Q: The target is an HU family DNA-binding protein from uncultured Dubosiella sp., with this sequence: MNQITKKDLVNALHDTLGMKKKDAIPAVELVFSTIAKELAKENIIDIHGFGKFTVTERGERRGVNPATGREMIVPASKTVKFKPSTTLKGEVNKRKVTLNDHS

The starting minibinder is: DPGMTPEEREAEIAQLRALLALARFMIQVLKEAQRQGNGPPAKVASYIATLERLKKKFEARLRELQ

A model of the two together, with the target as the first chain:
Amino acid sequence: MNQITKKDLVNALHDTLGMKKKDAIPAVELVFSTIAKELAKENIIDIHGFGKFTVTERGERRGVNPATGREMIVPASKTVKFKPSTTLKGEVNKRKVTLNDHS
Amino acid sequence: DPGMTPEEREAEIAQLRALLALARFMIQVLKEAQRQGNGPPAKVASYIATLERLKKKFEARLRELQ
Repeated sequence: MNQITKKDLVNALHDTLGMKKKDAIPAVELVFSTIAKELAKENIIDIHGFGKFTVTERGERRGVNPATGREMIVPASKTVKFKPSTTLKGEVNKRKVTLNDHS
Repeated sequence: DPGMTPEEREAEIAQLRALLALARFMIQVLKEAQRQGNGPPAKVASYIATLERLKKKFEARLRELQ
């Protein structure tokens, strides 16, 4: 299992497109900075064939401090959610599921 | 191609599909960057044009293998 970074995306563009890295690096950075800027505005990023990014708000709530076990107030927060497209789900499930029980 | 095994063919198909997914993803976001005026306009247009050519190339190759 490998971890893929922005550098790996740059290398893919360089190797497949013949783009010099001086152009590929800012192209990849622009893609991710644009996604980040739109999510910061709480806009939806819907990428056909890949998935949809949204921002969800969670209200203030009661919870349990995991360090102490005591009740605490969990402040309101925002989180980014991702819903994969049907196409992406299909790609992920091409290989056999391996999390089944060993019996 | 007398040198291509079924396993090699499937590996190339998987690679082409991954590269197409990357190209489509980047094109969509770069078009949004273009609409928002994010980045130098001529370079953004050039990135999109390059990725569109790559997408066409890989789509054609994928059709050949299927």

A: Every structure and outcome here comes from prediction, and none from measurement.

Q: What do L30A and Y47M do? Binder L30, in helix 1, rests against the target's L30 and V31, and Y47, in helix 2, against target D23 and A27.

A: This mutant is predicted to bind far worse than the start. It cannot be placed reliably on the target, so its contacts are unknown. Shrinking both side chains may leave that target helix poorly covered.

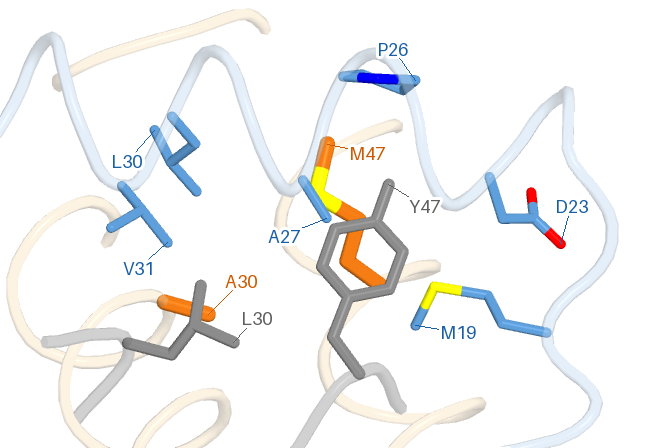
L30A and Y47M near target D23, A27, L30 and V31, with old side chains gray, new ones orange and target residues blue. These views use one predicted model apiece and draw its polar contacts as dashes; the text follows the consensus of the predictions, so the two can differ.

Q: And R17N with L30V? Binder R17, in helix 1, sits near the similarly charged target K94.

A: The predicted effect is strongly negative, again without a trustworthy binding position. Valine may be too short, or too poor a helix former, to replace leucine, though neither edit is isolated.

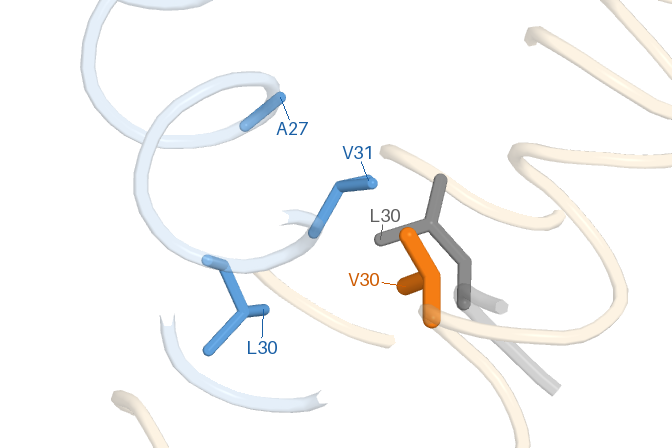
L30V beside target A27, L30 and V31.

Q: Suppose R17A removes that charge, while Y47Q replaces the ring over target D23 and A27?

A: That is predicted to be very damaging, and the start remains the best design so far. No dependable complex emerges to explain it. Both R17 mutants also alter a packing residue, so the charge's own role stays unclear.

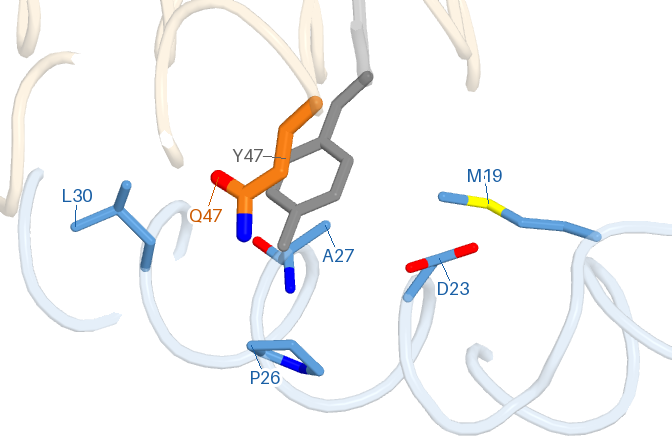
Y47Q beside target D23, P26 and A27.

Q: What about E10Q and E32I in helix 1? Binder E10 has no lasting contact, while E32 touches target T34 and lies near target E38.

A: This mutant is predicted to bind far better and becomes the best design so far, so both edits carry forward. Binder I32 still touches target T34 and Q10 stays off the interface, while binder F58 leaves target T16. Relief of repulsion from target E38 is the likeliest reason, although E10Q also removes a negative charge and may contribute.

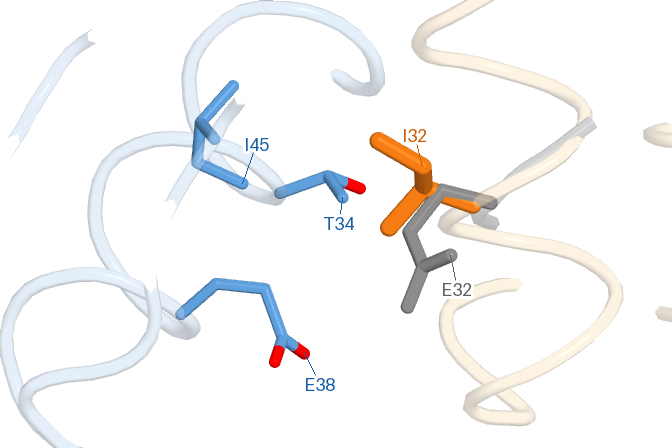
E32I with target T34, E38 and I45.

Q: On that design, how do M26I and Y47V fare? Binder M26, in helix 1, nestles among target L13, A27, V28 and V31, and Y47 now covers target D23, P26 and A27.

A: Predicted binding is much worse. I26 reaches only target L13 and V31, and V47 only target A27, while binder L22, L30 and A33 also lose contacts. These shorter, branched side chains probably cannot fill the same space.

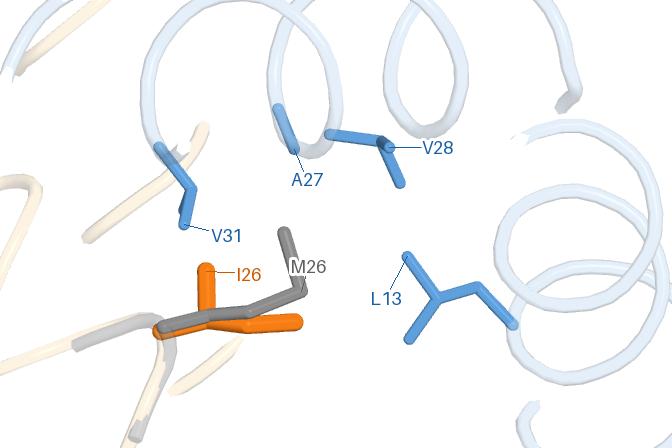
M26I among target L13, A27, V28 and V31.

Q: And A33L with L54I? Binder A33, in helix 1, faces target L30 and T34, and L54, in helix 2, meets target L17.

A: The pair is predicted to be highly damaging. Both new residues keep those partners, and binder Y47 gains target L30, but binder I32 and Q36 lose target T34 and E38, respectively. Extra bulk at 33 may push that end of the helix away.

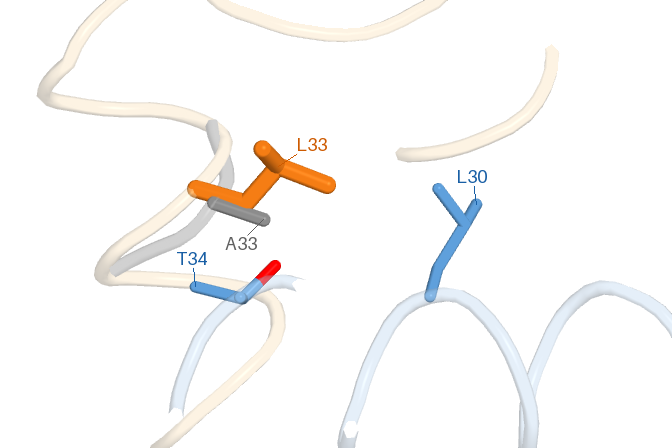
A33L facing target L30 and T34.

Q: What happens with Q28R and L30M? Binder Q28, in helix 1, lies against target I47 and H48 and hydrogen-bonds to the H48 backbone. Binder L30 contacts target L30 and V31.

A: There is a large negative predicted effect. R28 preserves the glutamine's contacts, but M30 trades target L30 for A27. Binder L22 also loses target L13, and Y47 loses target D23 and P26. Methionine may disturb the neighboring packing, though arginine's charge could matter too.

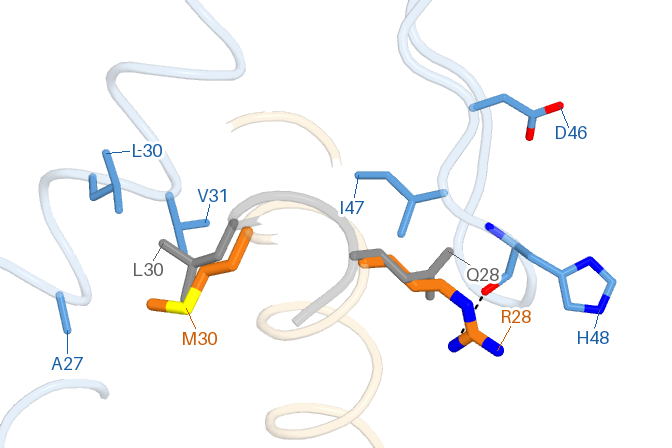
Q28R and L30M with target A27, L30, V31, I47 and H48.

Q: How about Y47R and L51T in helix 2? The tyrosine covers target D23, P26 and A27, while the leucine only grazes target L13 and M19.

A: This mutant is predicted to bind far worse. R47 keeps target P26 and A27 but forms no salt bridge with D23. T51 has no stable contact, and binder M26 loses target V28. Two more polar residues plausibly suit this largely hydrophobic patch less well.

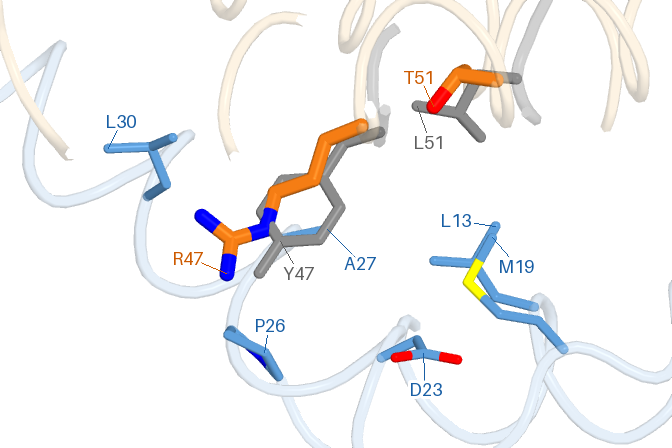
Y47R and L51T near target L13, M19, D23, P26 and A27.

Q: What if Y47T replaces that tyrosine, together with L22M? Binder L22, in helix 1, touches target L9 and L13.

A: The predicted effect is negative. M22 shifts to target A12 and L13, and T47 just brushes target A27. A new salt bridge between binder K43 and target D23 apparently does not make up for the lost packing.

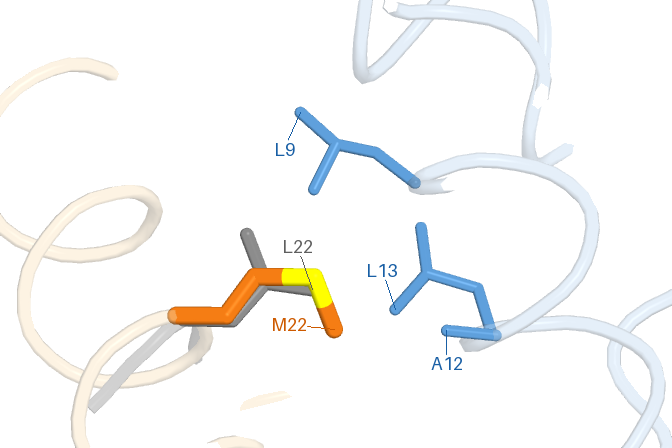
L22M beside target L9, A12 and L13.

Q: And F25V with N38W? Binder F25, in helix 1, sits against target V31, F32, I47 and F50. N38, in the binder's loop, skims target L30, T34, K37 and E38.

A: Together they are predicted to be damaging. V25 retains only target I47 and F50, W38 settles on target T34 and K37, and binder L22 loses target L9. The cost could come from less filling at 25, a bulky ring in the loop, or both.

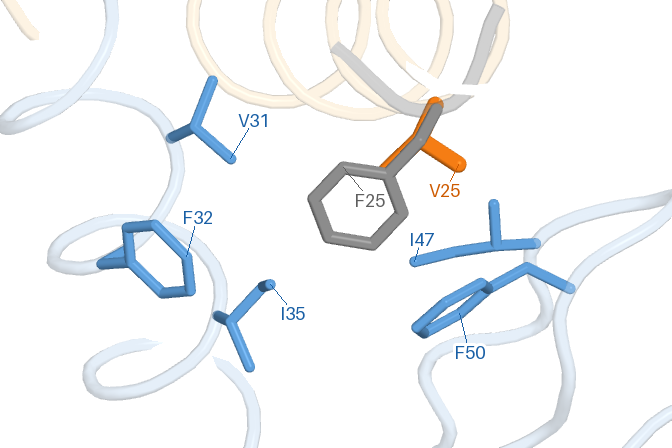
F25V with target V31, F32, I47 and F50.

Q: What comes of L19A and F58G? Binder L19, in helix 1, contacts target T16 and L17, and F58, in helix 2, also meets target L17.

A: These edits are predicted to be advantageous, and they join E10Q and E32I in the best design so far. A19 keeps both partners, while G58 hardly reaches target L17. Binder L16 gains target T16, Y47 gains target L30, I32 moves from target T34 to I45, and A33 loses target L30. Less bulk around target L17 may let the binder settle differently, but neither edit can be credited alone.

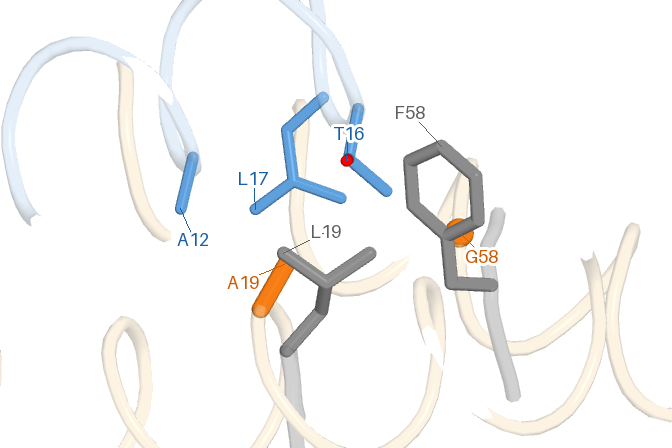
L19A and F58G around target A12, T16 and L17.

Q: From there, what do F25I and Y47L do? Binder F25 now touches target V31, I47 and F50, and Y47 spans target D23, P26, A27 and L30.

A: They are predicted to be tolerated, with about the same binding, and are not carried forward. I25 holds target I47 and F50, L47 holds target D23 and A27, and binder L20 picks up target L17. In this design, neither position seems to require an aromatic ring.

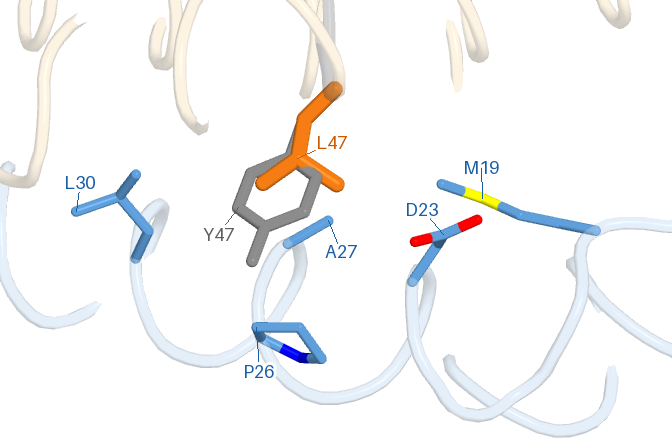
Y47L beside target D23, P26, A27 and L30.

Q: And Q15R with A60R? Binder Q15, in helix 1, lightly touches target T16, and A60, in helix 2, is off the interface.

A: The predicted effect is neutral, so neither is kept. R15 still only grazes target T16 and R60 finds no partner, which probably explains the lack of change.

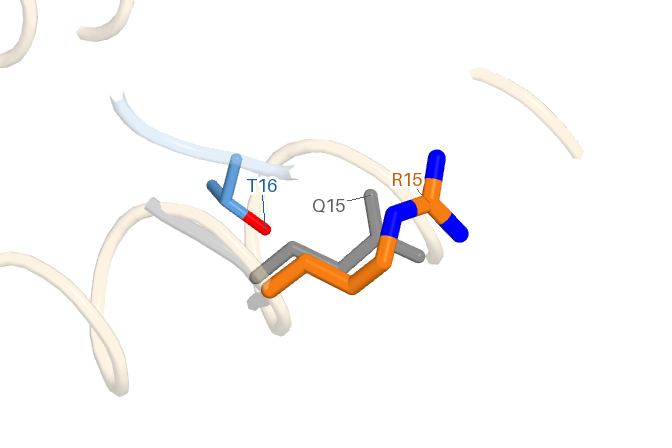
Q15R near target T16.

Q: How do V29E and Y47F compare? Binder V29, in helix 1, is surrounded by target V31, T34, I35 and I47, while Y47 lies across target D23, P26, A27 and L30.

A: The mutant is predicted to bind worse than the best design so far. E29 loses target T34, and F47 loses target L30. Binder Q28 gains a hydrogen bond to the target D46 backbone, but binder F25 and I32 lose target F50 and I45, respectively. Placing a charge among hydrophobic residues is the likely cost, though the missing hydroxyl may contribute.

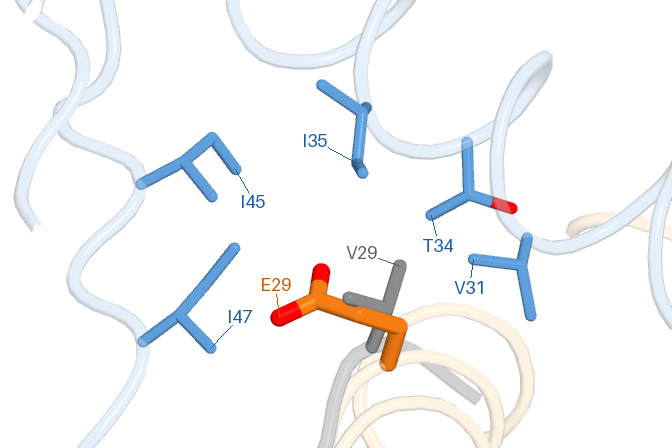
V29E among target V31, T34, I35 and I47.

Q: What about L16Y and F25K? Binder L16, in helix 1, rests on target T16, and F25 on target V31, I47 and F50.

A: Predicted binding is essentially unchanged, and the edits are not retained. Y16 contacts target T16 and L17 and hydrogen-bonds to the T16 backbone, and binder L20 gains target L17. K25 stays against target I47 and F50, perhaps through its hydrocarbon stem. Gains at 16 could also be masking a loss at 25.

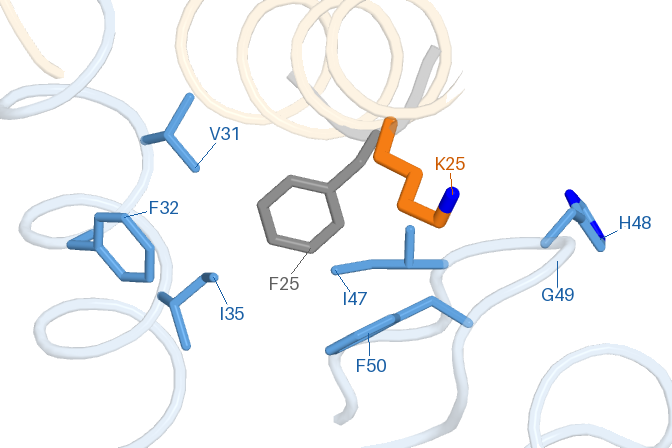
F25K with target V31, I47 and F50.

Q: And F25R with V29Y? The old phenylalanine and valine share target V31 and I47 as partners.

A: This combination is predicted to be severely damaging. R25 touches target F50 and hydrogen-bonds to the target G49 backbone, while Y29 contacts target V31, I35 and I47. Binder A33 regains target L30, but binder Q28, I32 and Y47 lose packing against target H48, I45 and L30, respectively. Tyrosine may be too large for the valine's niche, although arginine could share the blame.

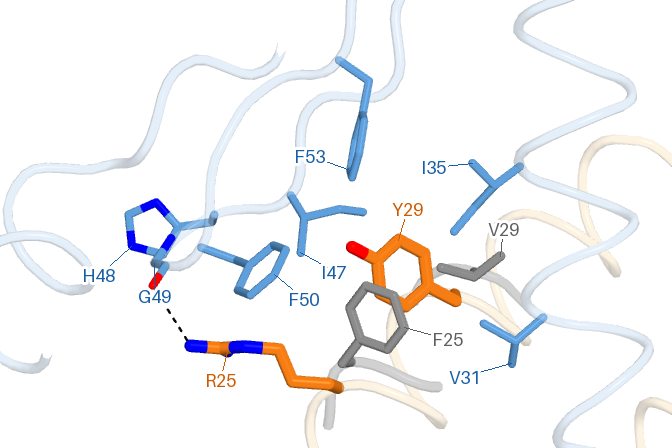
F25R and V29Y near target V31, I35, I47, G49 and F50.

Q: What do G39M and L54N do? G39, in the binder's loop, scarcely reaches target L30, and binder L54 lies on target L17 and M19.

A: They are predicted to be tolerated without improving binding, so they are not kept. M39 rests on target L30, and N54 keeps only target M19. Binder L20 gains target L17, and binder T50 takes over target D23 from Y47. Small gains and losses may cancel.

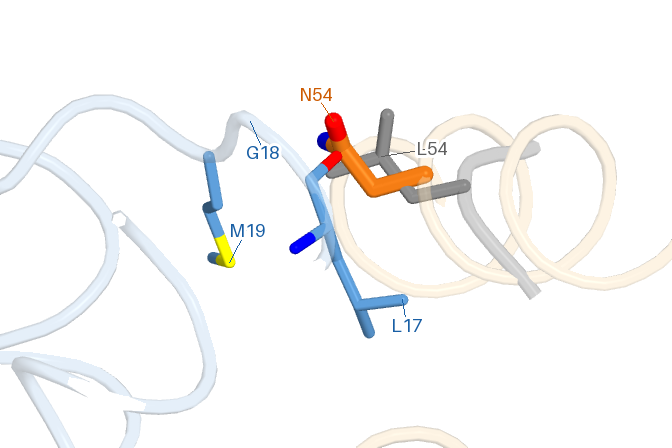
L54N beside target L17, G18 and M19.

Q: Which design is best overall?

A: The one with E10Q, L19A, E32I and F58G, which has a confidently modelled interface and is predicted to bind far better than the start: DPGMTPEERQAEIAQLRAALALARFMIQVLKIAQRQGNGPPAKVASYIATLERLKKKGEARLRELQ

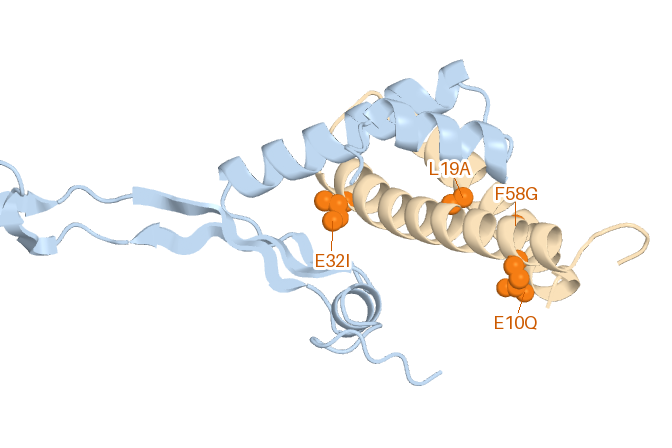
The whole final complex, with the target pale blue, the binder pale orange and the side chains that differ from the start as orange spheres.

Q: So what does this target want from a binder?

A: The predictions favor a closely fitted hydrophobic face on helix 1, though the paired edits make each position's preference an inference. Binder L22 and M26 cover target L9, L13, A27, V28 and V31, with the long, flexible methionine favored at 26. A compact valine at 29 fits among target V31, T34, I35 and I47, flanked by leucine at 30 and a small alanine at 33. Binder Q28 adds a hydrogen bond to the target H48 backbone, and an uncharged, hydrophobic residue suits position 32, near target E38 and I45.

On helix 2, position 47 favors tyrosine over target D23 and A27, with leucine tolerated in one pairing. Small residues at binder 19 and 58 are favored together around target L17. Binder positions 15 and 60 appear permissive, and 25 and 54 accept some substitutions.

The predictions argue against a negative charge at binder 32, charge or a large ring at 29, added bulk at 33, replacing leucine at 30, and short or strongly polar side chains at 47.